How does a small protein hold on to the edge of a beta sandwich? Exposed backbone there needs hydrogen-bond partners, nonpolar side chains need cover, and nearby charges must keep their water or find a counterpart. That was the problem posed by our target, the LtfC/p132/Gp6 beta-sandwich domain-containing protein from Gordonia sp. All structures and effects on binding here came from prediction, and none from laboratory measurement.

The target's sequence was: MAGHRPAHEALILSRGADFVHSWTIADLDPDLDPAVVARIEFARNPATTAAVITTWTASEITARTIAFRQESAVCDALPAGLRYRLMLTVPQTGDDLDICLAVGNVHRIQ

The starting design, a 74-residue minibinder, was: DVVFLFIYKGGYVVAFDVEREADGLYRVNYYEVRRDGQVLRVRLDSPYTLERIEEIAERLLAILARSEAERLEQ

Backbone model:
């Protein structure tokens, strides 16, 4: 099967708790281009237009993980009914490679 | 260790935490991209010349600037 499929999993938020989570990834190849950025984009129900309402930047990227830390106040302020995409940008010769690593609903637990 | 600091317009700072090696090389332990209290740290373990480090920093800025411009154009 050609191509990479994003993982389908819920992003879990707990009222009053920080969001602290890591995704496991394949080893990054520093010889290609070590200039990497990762982010979580939040949008309402998947409209075909990209209505991203907020974006969280990764706090740490290693060869094996992409980690996020977000303060509880920011997490609690997110509206209900969001979906998210975990995006990794890796520069390539002449252009960037944007990879969607995970998608899903934002699920709030009280 | 040694820190190389690159300051750019738009409030971006890229900081490389390195250890000096022979022949003009620096082993990058990690770099951080900092803006407005947000910090992204990327851990590496490879040697680079200073010229390559500067190039990495400029590529990071370009990625972030392009992403912001694309969002605003929609």

The binder's fourth strand paired with the backbone of target Ser59 and Ile61, while its helix lay across target Ala35, Val37, Thr89 and Pro91. Each variant was built on the current lead, initially this design.

Take V39I with L40G, which weakened predicted affinity. On that fourth strand, binder Val39 had only grazed the target, but Leu40 had rested against target Val37 and the stretch from Ala58 to Ile61. No reliable pose emerged, perhaps because glycine removes that cover and loosens a strand.

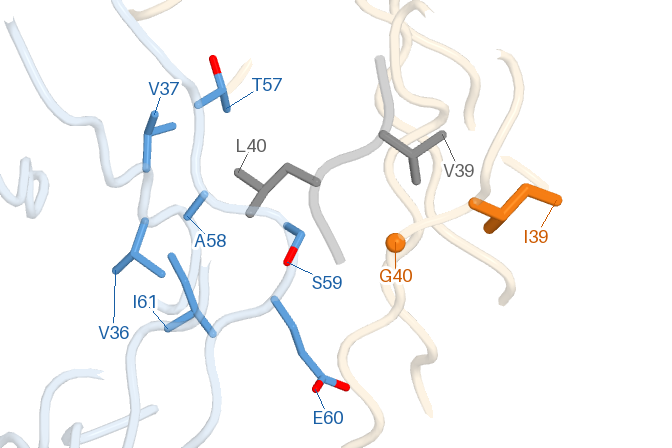
V39I and L40G overlaid on the earlier pose near target Val37 and Ile61, with old side chains gray, new ones orange and target residues blue. Each close-up shows one of several predicted models, with close polar atoms joined by dashes; the description keeps to bonds found in a majority of the models.

According to the structural model, V39I with L44Y decreased binding. Leu44, in a binder loop, had touched target Pro34. Tyrosine may have been too bulky there, but the pose was uncertain and V39I was again present.

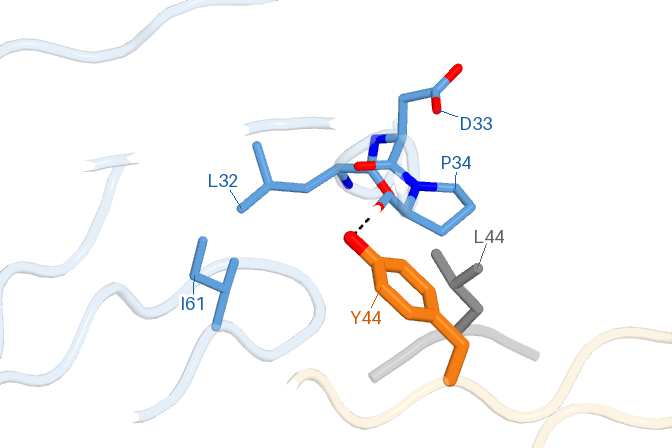
L44Y near target Asp33 and Pro34.

According to the prediction, L40M with A62R made the binder far better at holding the target. Flexible, nonpolar Met40 kept target Val37 and Ala58 and reached Thr57, while giving up leucine's other contacts. On the binder's helix, Arg62 just brushed target Asp96, where alanine had met nothing. Either could have helped, and both were carried forward.

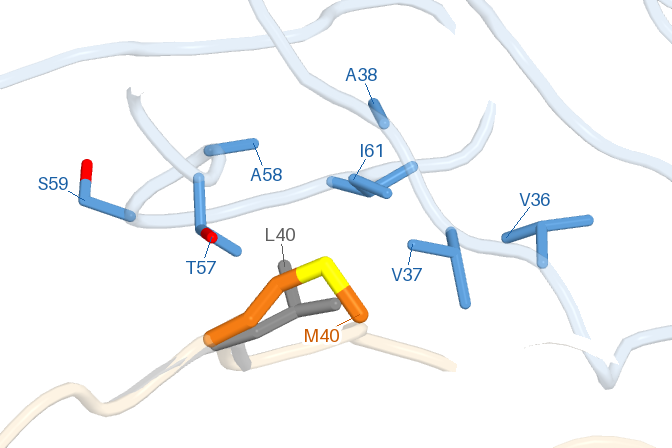
L40M near target Val37, Thr57 and Ala58.

The predicted binding of the M40D and Q74W variant fell far below the current lead's. The complex could not be placed confidently. Aspartate brought charge to methionine's largely nonpolar patch, and tryptophan replaced the terminal glutamine that had hydrogen-bonded to the backbone of target Val52.

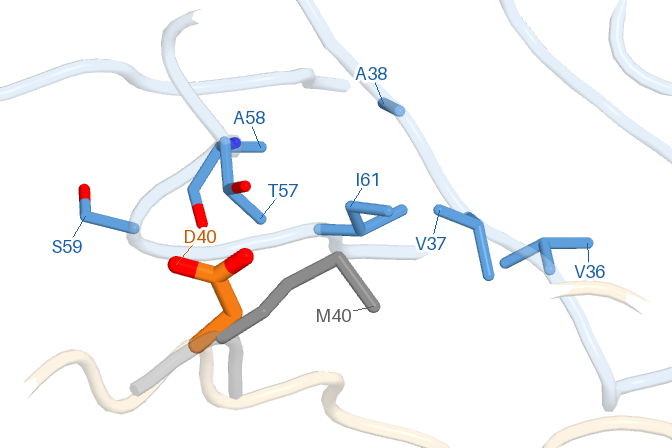
M40D overlaid on the earlier pose near target Val37 and Thr57.

For binding, M40E with I63M presumably made the binder far inferior. Helix residue Ile63 had covered target Val37, Thr89 and Pro91. Without a dependable pose, I could only suspect that acid at binder position 40 was again unwelcome.

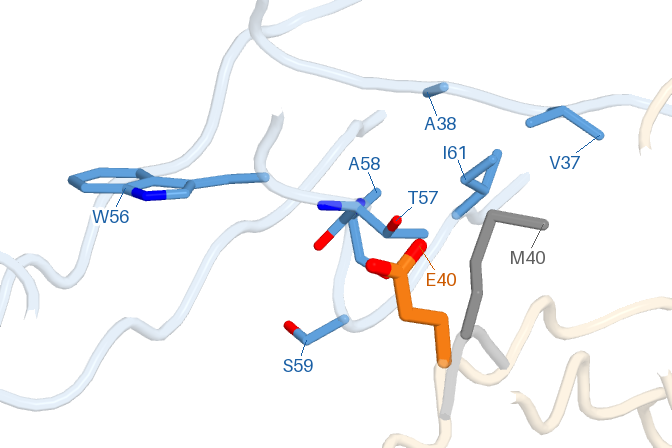
M40E overlaid on the earlier pose near target Val37 and Ala58.

The S67Q variant, set against the current lead, was a much stronger predicted binder. Serine on the helix had made no steady contact, whereas the longer glutamine hydrogen-bonded to target Thr89. Extra reach was the likely benefit, and this lone replacement was kept.

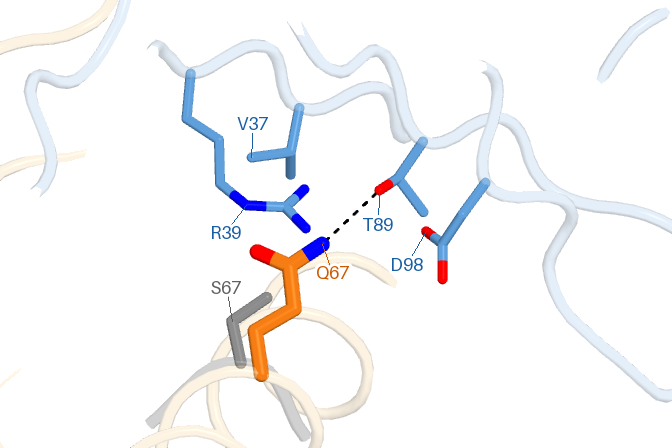
S67Q near target Arg39 and Thr89.

Now R59A with L60S, which lowered predicted affinity. Binder Ala59 still touched target Pro91 but lacked arginine's salt bridge to Asp33, and Ser60, like leucine, met target Ala35. Binder Tyr31 lost its hydrogen bond to the backbone of target Val36. Shrinking neighboring helix residues together may have left too little cover.

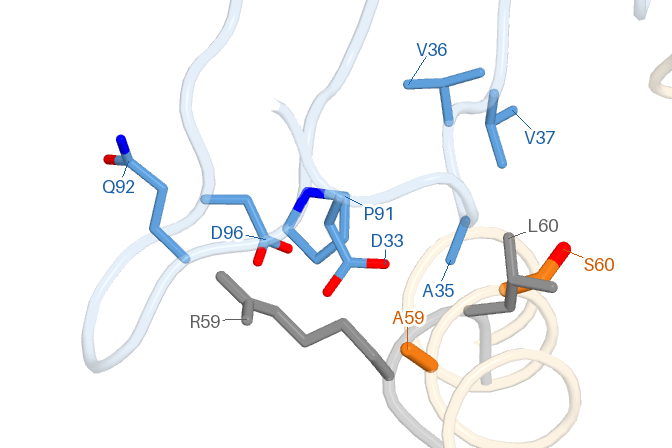
R59A and L60S near target Asp33, Ala35 and Pro91.

In the model, L60S with L64H and Q67H increased binding. Binder Ser60 and His64 preserved the leucines' contacts with target Ala35 and Val37. His67 kept the hydrogen bond to target Thr89, added one to Arg39 and leaned against Val37. A ring that both packs and hydrogen-bonds plausibly suited this mixed surface, though its contribution was not isolated. This became the current lead.

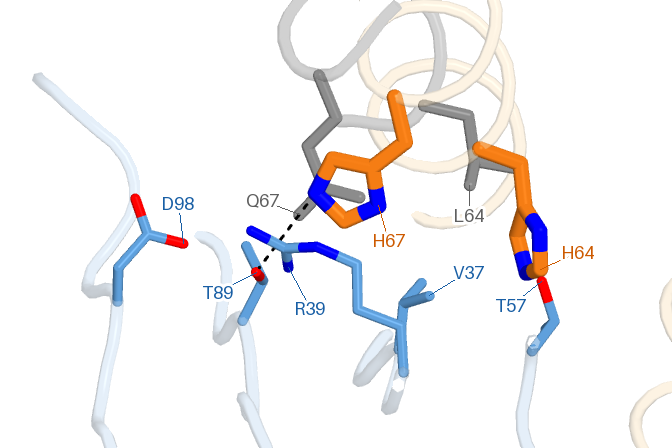
Q67H and L64H near target Val37, Arg39 and Thr89.

By prediction, R41F with I63W made the binder much worse at holding the target. Binder Arg41 had paired with the target's strand and lain against its Glu60, an acidic neighbor ill matched to phenylalanine. Tryptophan may have crowded Ile63's seat, but no trustworthy pose showed this.

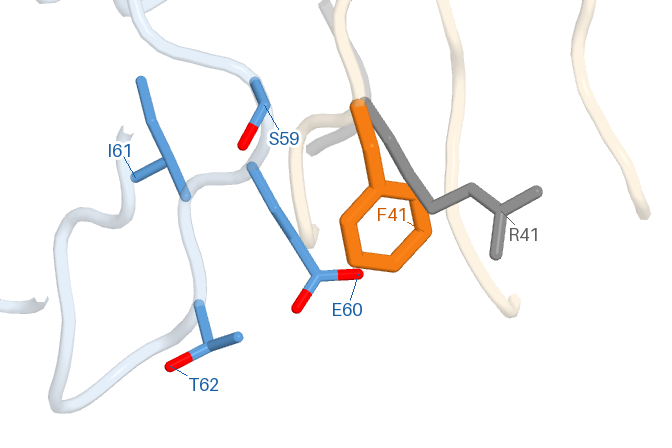
R41F overlaid on the earlier pose near target Glu60 and Ile61.

In computed binding, the Y48E and S60E variant greatly underperformed the current lead. Binder Tyr48 and Ser60 had touched target Pro34 and Ala35. The pose became uncertain, perhaps because glutamates would shed water there without finding a positive partner.

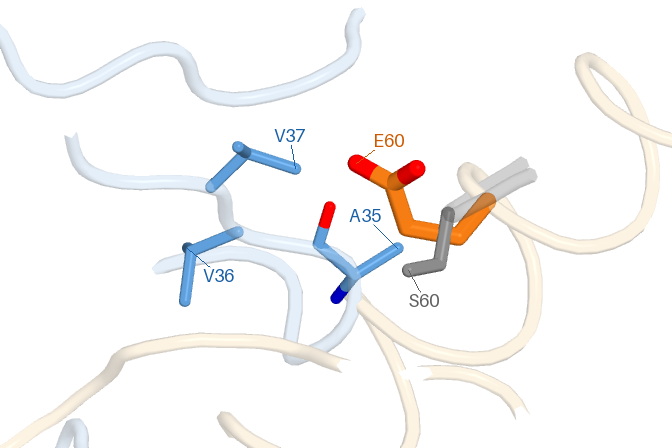
S60E overlaid on the earlier pose near target Ala35 and Val37.

As a binder, the E68Y variant was presumably far inferior. Glutamate on the helix had made no steady contact, while tyrosine touched and hydrogen-bonded to target Thr57. Binder His67 came off target Val37, but the contacts hardly explained so large a drop. A new hydrogen bond was no guarantee of progress.

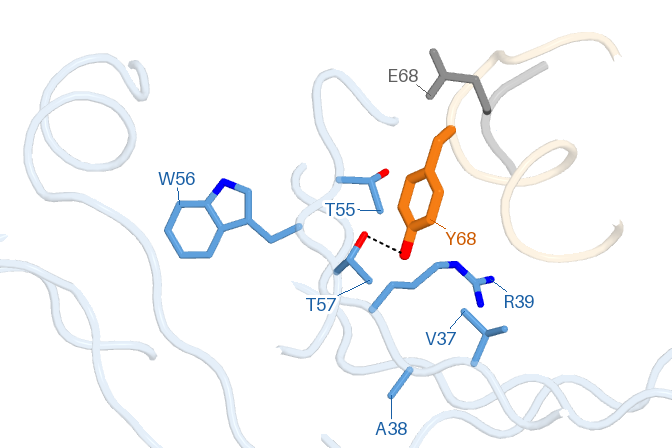
E68Y near target Val37 and Thr57.

Against the current lead, M40Q with I63F gave a much weaker predicted binder. Binder Gln40 hydrogen-bonded to the backbone of target Ala38 but left Ala58. Phe63 covered most of isoleucine's patch, missing target Asp96, and binder Arg62 lost the salt bridge it had by then formed with that aspartate. The larger ring may have unsettled the helix.

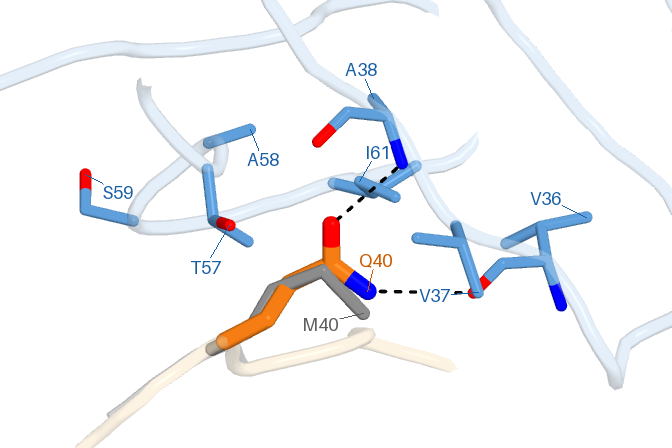
M40Q near target Val37, Ala38 and Ala58.

Consider F4I with R59I, which improved predicted affinity. Binder position 4 made no steady target contact either way. Ile59 gave up the salt bridge to target Asp33 but covered Ala35 as well as Pro91, suggesting that nonpolar cover could substitute for charge. Binder Leu44 also reached target Pro30, and Asp45's backbone and Ser46 hydrogen-bonded to target Asp31. Both replacements stayed.

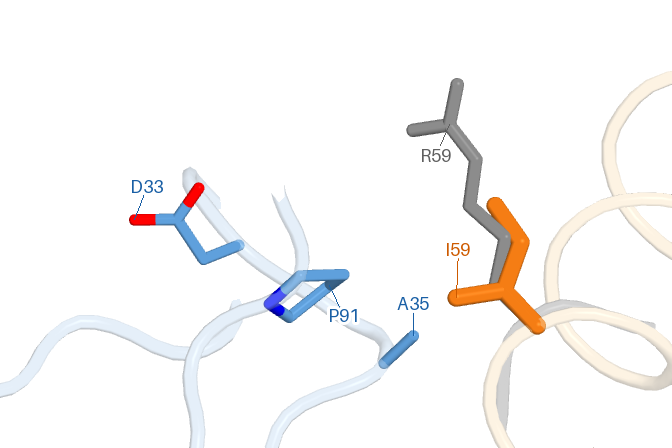
R59I near target Asp33, Ala35 and Pro91.

The model had Y31W with R62Q sharply decreasing binding. Binder Tyr31, on the third strand, had touched target Pro34 and hydrogen-bonded to its backbone, and Arg62 had paired with target Asp96. Neither new residue held a steady contact, the pose shifted, and the bonds to target Asp31 vanished.

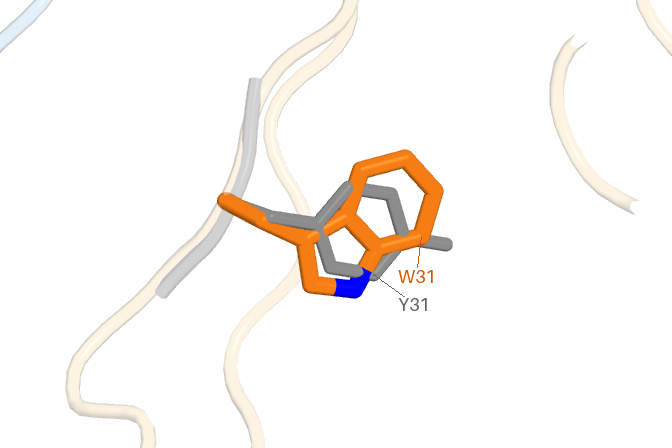
Y31W, with the old binder overlaid on the new pose and no target residue near enough to draw.

According to the prediction, D45E with R66S left the binder far worse at holding the target. Binder Asp45 had bonded to target Asp31 through its backbone, which glutamate shares. Helix residue Arg66 had bridged target Asp96 and Asp98, which serine could not do. That seemed the likelier loss, though no firm pose emerged.

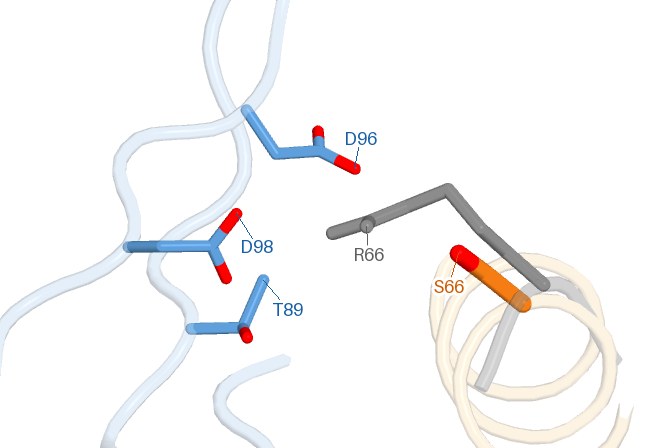
R66S overlaid on the earlier pose near target Asp96 and Asp98.

The variant with M40Q, R43F and R62Q trailed the current lead badly in predicted binding. Binder Gln40 hydrogen-bonded to the backbone of target Val36 and Ala38 but left Val37. Phe43 preserved strand pairing without arginine's salt bridge to target Glu60, and Gln62 lost target Asp96. Uncovered hydrophobic surface and unpartnered acids may both have mattered.

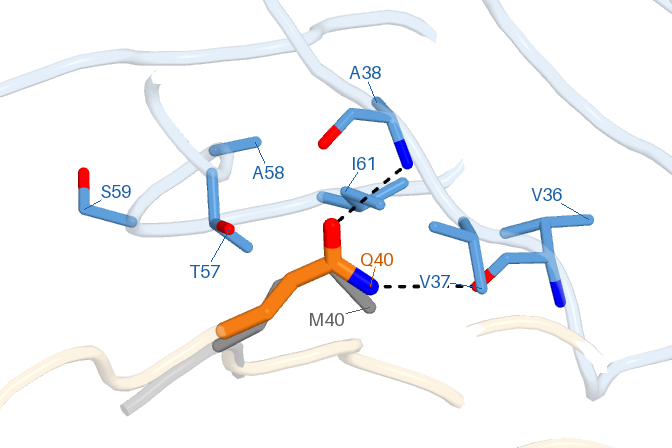
M40Q near target Val36, Val37 and Ala38.

For binding, Y31F with M40Q presumably made an inferior design. Lacking the hydroxyl, binder Phe31 touched target Pro34 without a hydrogen bond. Gln40 kept methionine's contacts and added bonds to the target's backbone, yet the binder's bonds to target Asp31 disappeared. The two replacements' effects could not be separated.

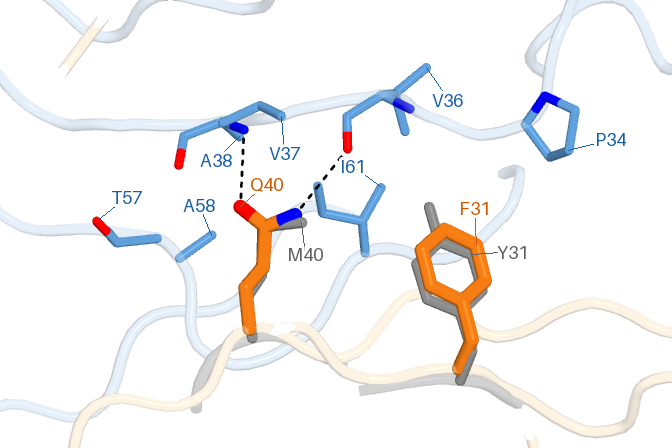
M40Q and Y31F near target Pro34, Val36 and Ala38.

Beside the current lead, D45L with S60Y was a far weaker predicted binder. Binder Leu45 lost the bond to target Asp31 and only skimmed Pro30. Where serine had by then made slight contact, Tyr60 pressed on target Ala35 through Val37 and hydrogen-bonded to Val36's backbone. Binder Tyr31 and Leu44 stopped packing against target Pro34, so the ring may have wedged that loop away.

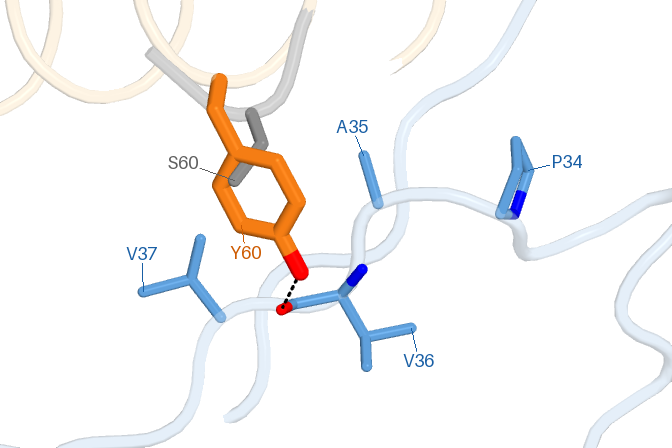
S60Y near target Ala35, Val36 and Val37.

Then R43V with I63N, which greatly weakened predicted affinity. Binder Val43 kept the strand pairing but lost the salt bridge to target Glu60. Smaller, polar Asn63 touched only target Val37, abandoning Thr89, Pro91 and Asp96. Both losses could have contributed.

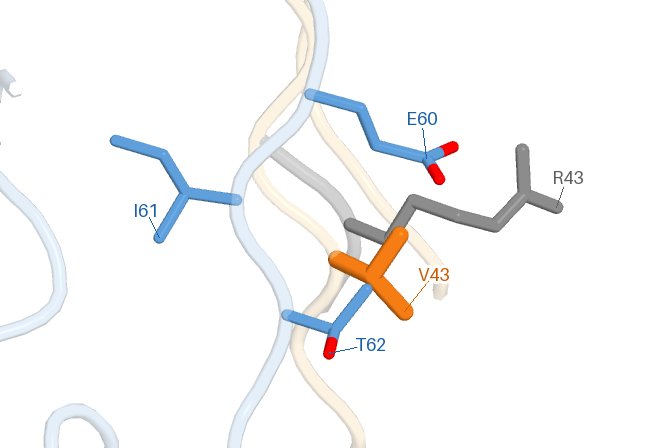
R43V near target Glu60, Ile61 and Thr62.

The best design overall thus carried F4I, L40M, R59I, L60S, A62R, L64H and S67H. It had a confidently modelled interface and was predicted to bind far better than the start.

Its sequence was: DVVILFIYKGGYVVAFDVEREADGLYRVNYYEVRRDGQVMRVRLDSPYTLERIEEIAEISLRIHARHEAERLEQ

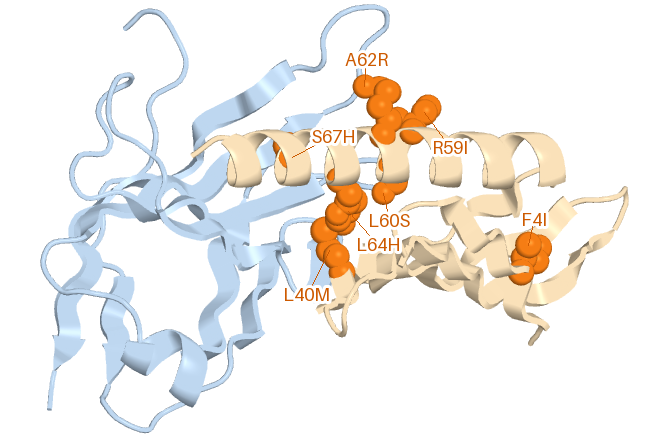
The whole final complex, with the target pale blue, the binder pale orange and side chains changed from the start as orange spheres.

So what did this target want? With most replacements made in groups, individual preferences remained inferences. The predictions favored a strand pairing with target Ser59 and Ile61 through binder positions 41 and 43, and medium-sized nonpolar side chains beside it: Met40 and Ile63 around target Val37, and Ile59 over target Ala35 and Pro91. They favored binder Arg43 facing target Glu60, and Arg62 and Arg66 facing the Asp96 and Asp98 patch. Binder position 67 suited a polar side chain long enough to reach target Thr89, while Tyr31 and residues 44 to 46 held the target's loop from Pro30 to Pro34.

The predictions went against variants with glycine, acids or glutamine at binder position 40, aromatic bulk at 60, 63 or 68, or uncharged substitutes for those arginines. Above all, they favored new hydrogen bonds only when the rest of the interface stayed largely in place.